The target was a bacterial thiol reductase thioredoxin.

Target sequence: MFQDFDPHRPEPARESVDAMKGPAVLEFGANWCPICQGAQPLIKAALDKHPEIEHIKVEDGKGKPLGRSYKVKLWPTLIFLKDGQEVARLVRPDNGGAIAKALAEL

Starting nanobody, numbered sequentially along the chain: QVQLVESGGGLVQAGGSLRLSCAASGITSSNIFRGWYRQAPGKERELVAGIFLRIGKTYYADSVKGRFTISRDNAKNTVYLQMNSLKPEDTAVYYCAAFDVDDIRLAYWGQGTQVTVSS

Modelled complex:
């Protein structure tokens, strides 16, 4: 079941994201995306071990500027942020180890 | 210009069968996912079944496994959804879709076809 992206929640403005403090992960994707659905168990398992890290799921698509501002082309894409600054990204992660490593370095 | 045209919807009694077709034209990508989605009133659109054409991998939602089968006819650039043992819960508008796996922002949707399963 794939219900993690909320199409009714407005995406945050890029300037709001840039102003964030502490560790965070942006996840770009869509509920209808089969590749996103396949990645959800890996992403959830990794992030559940880090409740201190803000996890923001952003529906991307036509007319949605936040993903464009990060030049997101493929889903899912995870952007790892420290104090609002991108320090890493994973595109279409297919193993939990890569996600866990990126999270540990925040 | 990409076009997807669905057909085969209609009204059917519970336990019955329908076969949906989705003919595609204008797709130039070599790595395409073709899928069937459905949306009932008041619900989110959900993936029902799909196929990654290059590798032949199929996907089915748990609610339709064993009842629905996706298949393809490459010569006609058409995918099919055989829906057997239909239940009233399967009532929805069914949409076909095509996504470029290497640029998922290139997604194409049909207009939808109504499937109504009466008790």
């Amino acid at each position: 079941m794939f219900q993690d992206f909320d199409p009714h929640r407005p995406e945050p403005a890029r300037e709001s994201v840039d102003a964030m403090k502490g560790p965070a992960v942006l996840e770009f994707g869509a509920n209808w995306c089969p590749i996103c659905q396949g990645a959800q168990p890996l992403i959830k398992a990794a992030l559940d071990k880090h409740p201190e890290i803000e996890h923001i799921k952003v529906e991307d698509g036509k007319g949605k500027p936040l993903g464009r501002s990060y030049k997101v082309k493929l889903w899912p894409t995870l952007i790892f942020l420290k104090d609002g600054q991108e320090v890493a990204r994973l595109v279409r992660p297919d193993n939990g180890g890569a996600i866990a490593k990126a999270l540990a370095e925040l | 210009q990409v076009q997807l045209v669905e057909s085969g919807g209609g009204l059917v009694q519970a336990g019955g069968s329908l076969r949906l077709s989705c003919a595609a034209s204008g797709i130039t990508s070599s790595n395409i996912f073709r899928g069937w989605y459905r949306q009932a009133p008041g619900k989110e659109r959900e993936l029902v079944a799909g196929i990654f054409l290059r590798i032949g991998k199929t996907y089915y939602a748990d609610s339709v496994k064993g009842r629905f089968t996706i298949s393809r006819d490459n010569a006609k650039n058409t995918v099919y959804l055989q829906m057997n043992s239909l239940k009233p819960e399967d009532t929805a508008v069914y949409y076909c879709a095509a996504f470029d796996v290497d640029d998922i922002r290139l997604a194409y949707w049909g207009q939808g076809t109504q499937v109504t399963v009466s008790s």

Nothing was measured in the lab: every structure and outcome here was computed.

## F33T

We began in the binder's CDR1 with F33T, where the phenylalanine rested against target P34. Benchmarked against the starting design, the mutant ranked far lower for predicted binding. No reliable pose emerged. Proline stacks well against flat rings, and a small, branched threonine probably could not provide that surface.

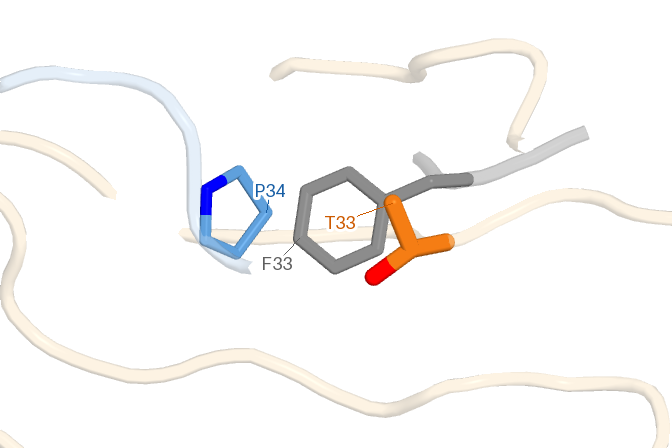
F33T beside target P34, with the old side chain gray, the new one orange and target residues blue. These views use one predicted model apiece and draw its polar contacts as dashes; the text follows the consensus of the predictions, so the two can differ.

## V101D

In CDR3, V101D replaced a valine whose backbone hydrogen-bonded to target R92. Per the model, this edit probably lowered affinity sharply, and it left the pose uncertain. Aspartate has the same backbone and might seem a natural partner for arginine, so the contacts did not explain the loss.

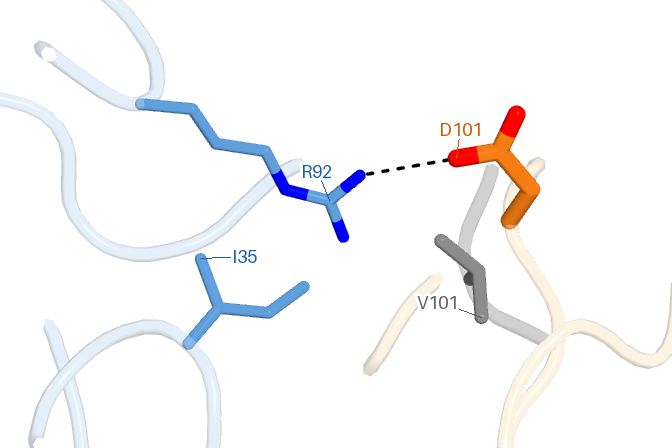
V101D with target I35 and R92.

## R105Q

R105Q changed a CDR3 arginine that lay against target K73, putting like charges close together. With this edit, predicted binding stayed put. The glutamine only grazed target K62 and R68, so any relief from repulsion may have been offset by lost packing.

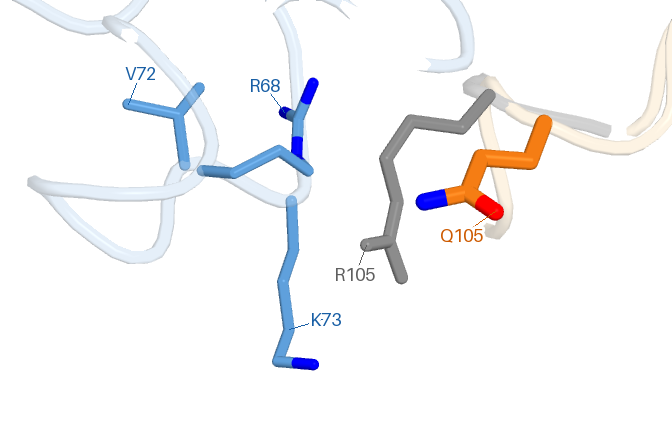
R105Q with target R68, V72 and K73.

## D102I

D102I altered a CDR3 aspartate that just brushed target L74. Against the best design so far, still the original, the mutant ranked far lower for predicted binding. It had no dependable pose. So faint a contact could not account for that; perhaps the aspartate helped shape the loop.

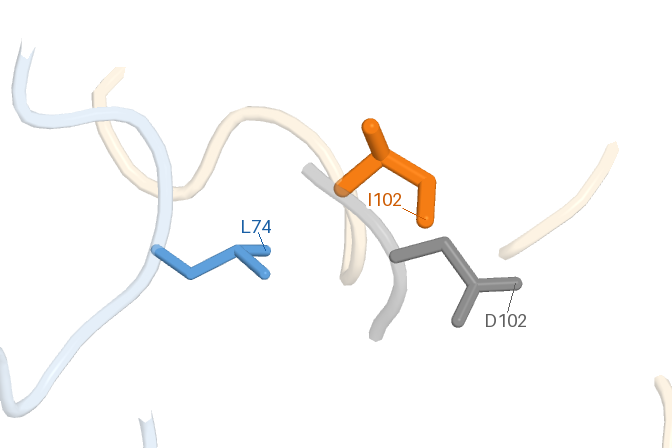
D102I with target L74.

## D102S+D103S

D102S+D103S removed two neighboring CDR3 charges. Both aspartates lightly touched target L74, and D103 also grazed target K73. The model suggested a steep fall in affinity, with no convincing pose. Loop shape or attraction to the lysine may have suffered, but the two edits could not be separated.

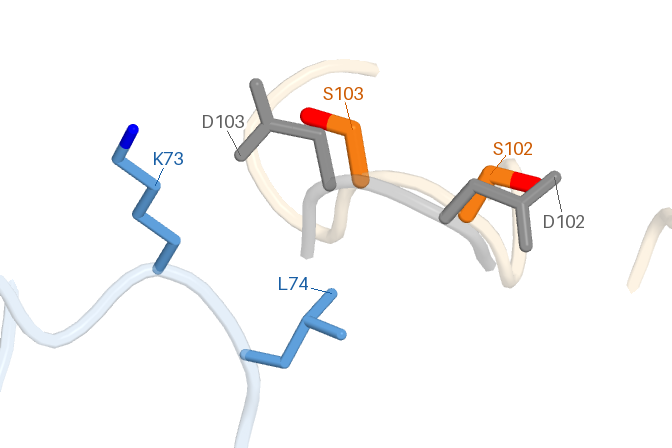
D102S+D103S with target K73 and L74.

## I104M

I104M changed the CDR3 isoleucine nestled against target W32, C33, L74 and W75. Predicted binding went up, and this became the best design so far. Methionine kept the contacts with C33, L74 and W75 and gained a backbone-to-backbone hydrogen bond with target K73, while binder R105 stopped packing against that lysine. A flexible, unbranched side chain may have let the loop settle closer.

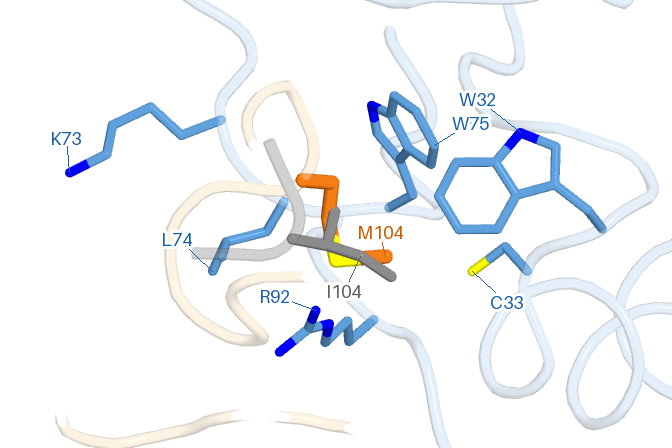
I104M with target W32, C33, K73, L74, W75 and R92.

## M104F

M104F put a ring in place of that methionine, among target C33, L74 and W75. Compared with the I104M design, the mutant ranked far lower for predicted binding. The model could not place it with confidence. Phenylalanine was probably too wide and rigid for this spot.

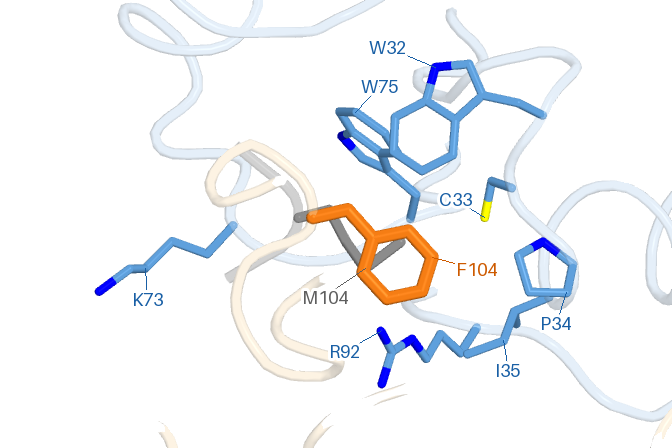
M104F with target W32, C33, P34, I35, K73, W75 and R92.

## D103T

D103T replaced the CDR3 aspartate that now leaned on target K73. According to the model, affinity probably dropped heavily, and no trustworthy pose remained. As with the double serine mutant, this hinted that the negative charge mattered beside the lysine, or that aspartate supported the loop's shape.

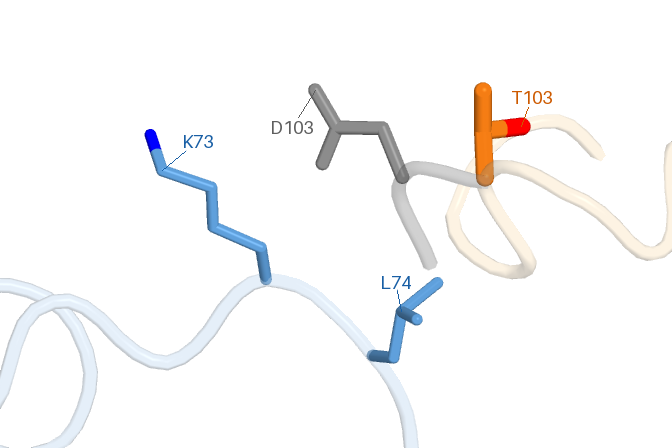
D103T with target K73 and L74.

## M104Q

M104Q offered a polar side chain where methionine met target C33, L74 and W75. Predicted binding held about level, and we kept methionine. Glutamine preserved the backbone bond to K73 and the packing on W75, and hydrogen-bonded to the W75 backbone and target R92. Those bonds plausibly made up for lost hydrophobic contact, suggesting that a slender shape mattered most.

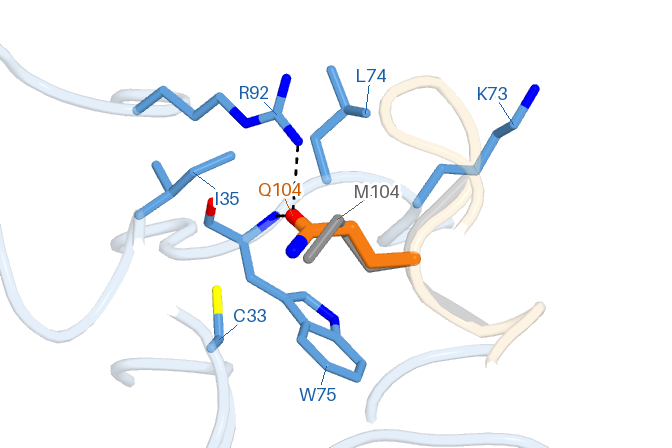
M104Q with target C33, I35, K73, L74, W75 and R92.

## A107Y

A107Y enlarged a CDR3 alanine whose only partner was target W32. Set against the best design so far, the mutant ranked far higher for predicted binding and was carried forward. Tyrosine reached across target W32, G61, K62 and W75 and hydrogen-bonded with K62, while binder M104 picked up contact with W32. The ring probably filled space that alanine had left empty beside the tryptophans.

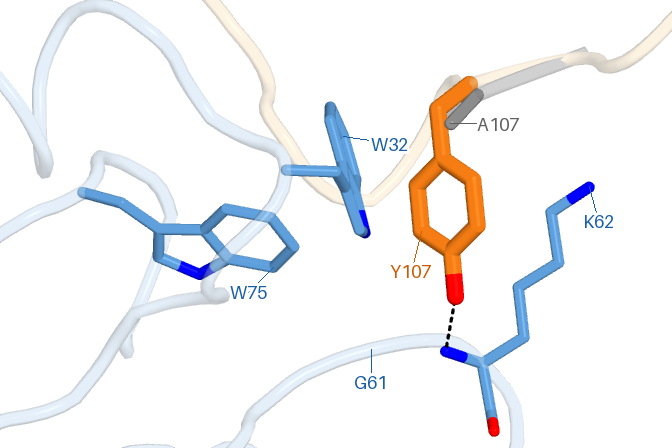
A107Y with target W32, G61, K62 and W75.

## F33H

F33H swapped the CDR1 ring resting on target P34 for a smaller, more polar one. Per the model, this probably left affinity about the same, so phenylalanine stayed. Histidine still sat on P34, and binder Y59 now did too. Taken with the threonine result, this suggested that the proline needed a flat ring opposite it.

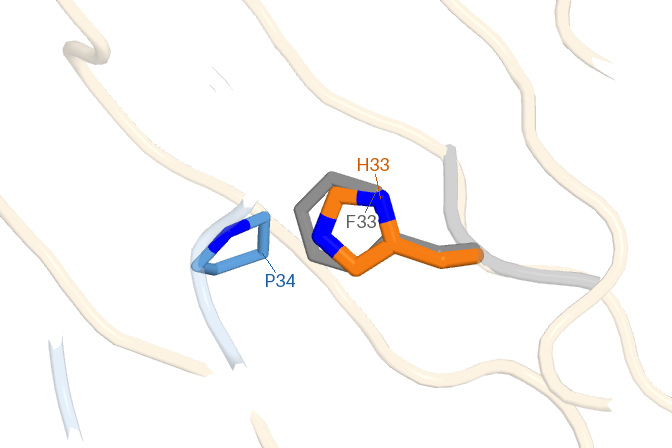
F33H with target P34.

## F33Y+Y107M

F33Y+Y107M changed both the ring on target P34 and the tyrosine spanning target W32, G61, K62 and W75. Predicted binding went down a long way. Binder Y33 still met P34, but M107 retained only W32 and lost the hydrogen bonds to K62. That pointed toward position 107, although neither edit was tested alone.

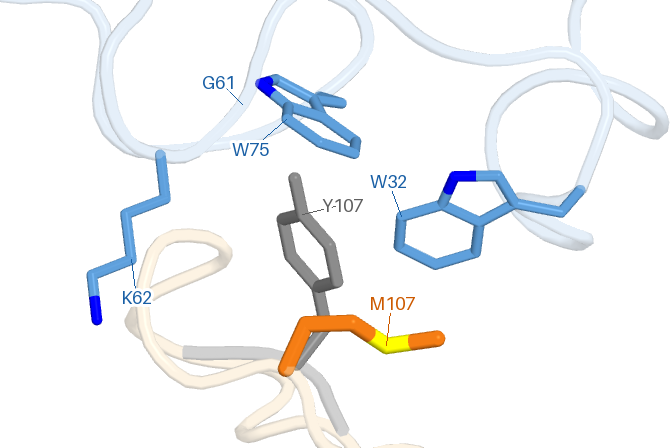
Y107M with target W32, G61, K62 and W75.

## F52R+Y107A

F52R+Y107A replaced a CDR2 phenylalanine lying against target I35 and returned the broadly connected Y107 to alanine. Beside the best design so far, the mutant ranked far lower for predicted binding. R52 found no lasting partner, A107 touched only target W32, and binder M104 lost that tryptophan. Binder Y59 and R105 gained contacts with target P34 and G61, respectively. Undoing A107Y might have been enough to explain the drop, leaving the cost of F52R unclear.

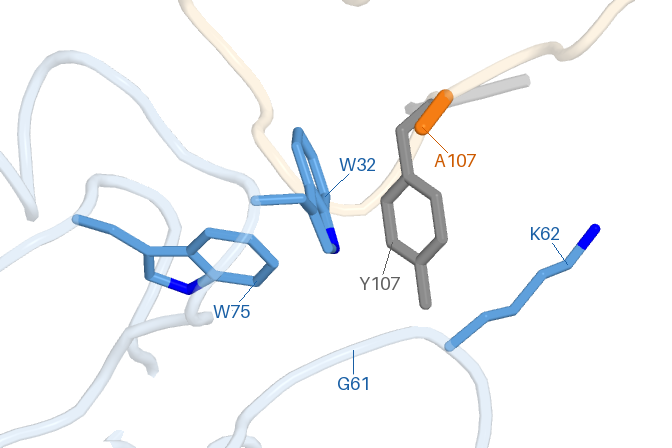
Y107A with target W32, G61, K62 and W75.

## R54S+R105Y

R54S+R105Y removed two arginines: R54 in CDR2 had no persistent target contact, and R105 in CDR3 now sat near the like-charged target R68. The model indicated a probable boost in affinity, and both edits were kept. S54 made no lasting contact either. Y105 lay across target D60, G61, R68 and K73, hydrogen-bonding to D60 and the backbone of target V72. An uncharged ring plausibly suited this patch of mixed charges, though a contribution from R54S could not be excluded.

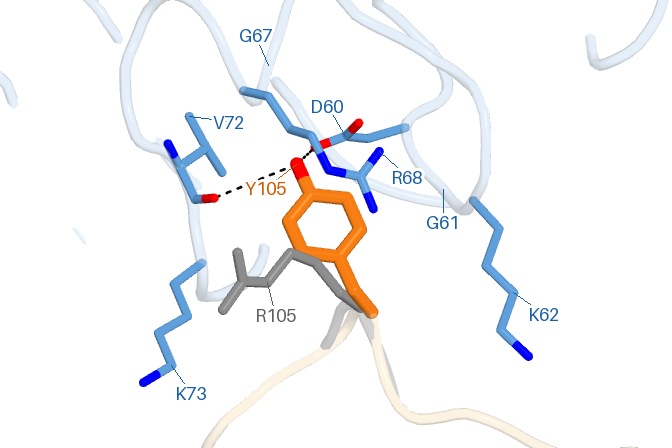
R105Y with target D60, G61, K62, G67, R68, V72 and K73.

## F99G

F99G stripped the side chain from a CDR3 phenylalanine pressed against target W32, P34 and I35. Predicted binding fell steeply, and the pose became unreliable. Glycine probably left a hole in the hydrophobic center of the interface and may also have loosened the loop.

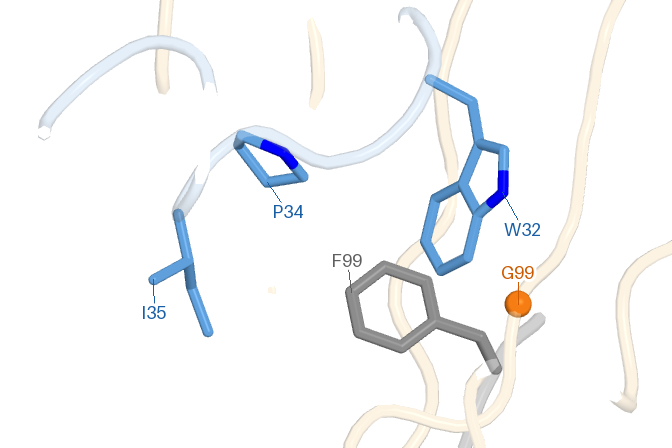
F99G with target W32, P34 and I35.

## Y105S

Y105S shrank the tyrosine that covered target D60, G61, R68 and K73 and bonded to D60 and V72. Benchmarked against the best design so far, the mutant ranked lower for predicted binding, so tyrosine stayed. Serine merely skimmed target K62. With S54 present in both designs, this isolated the tyrosine's value, which seemed to come from its reach and packing, since serine also lacked charge and carried a hydroxyl.

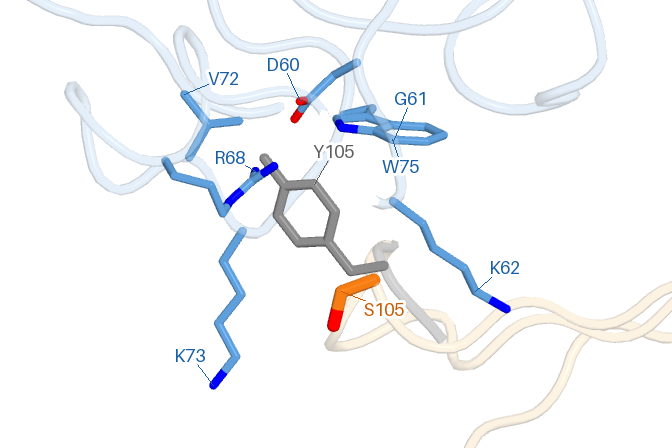
Y105S with target D60, G61, K62, R68, V72, K73 and W75.

## What the predictions favored

The best design overall carried R54S+I104M+R105Y+A107Y. It ranked far above the start for predicted binding, with a confidently modelled interface.

Final sequence: QVQLVESGGGLVQAGGSLRLSCAASGITSSNIFRGWYRQAPGKERELVAGIFLSIGKTYYADSVKGRFTISRDNAKNTVYLQMNSLKPEDTAVYYCAAFDVDDMYLYYWGQGTQVTVSS

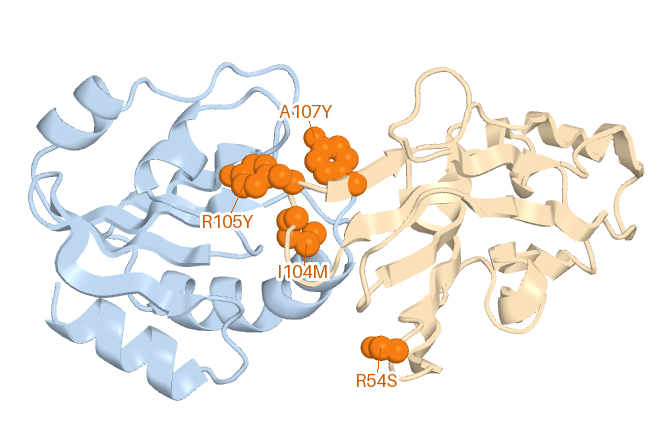
The final complex, with the target pale blue, the binder pale orange and side chains that differ from the start as orange spheres.

The predictions favored aromatic cover for target W32, P34 and I35. Binder F99 touched all three, and either phenylalanine or histidine served at binder position 33. Binder Y37, L47, F52 and W109 completed that surface, though none was tested alone.

In CDR3, they favored a slender, flexible methionine or glutamine at 104, against target W75 and backbone-bonded to K73. They also favored tyrosines at 107, reaching target W32, K62 and W75, and at 105, lying across target R68 and K73 and bonding to D60.

The edits to avoid were those that removed the rings at binder positions 33, 99, 105 or 107, or crowded 104 with phenylalanine. Binder V101, D102 and D103 were best left alone: despite their modest contacts, every change tried there was predicted to weaken binding greatly.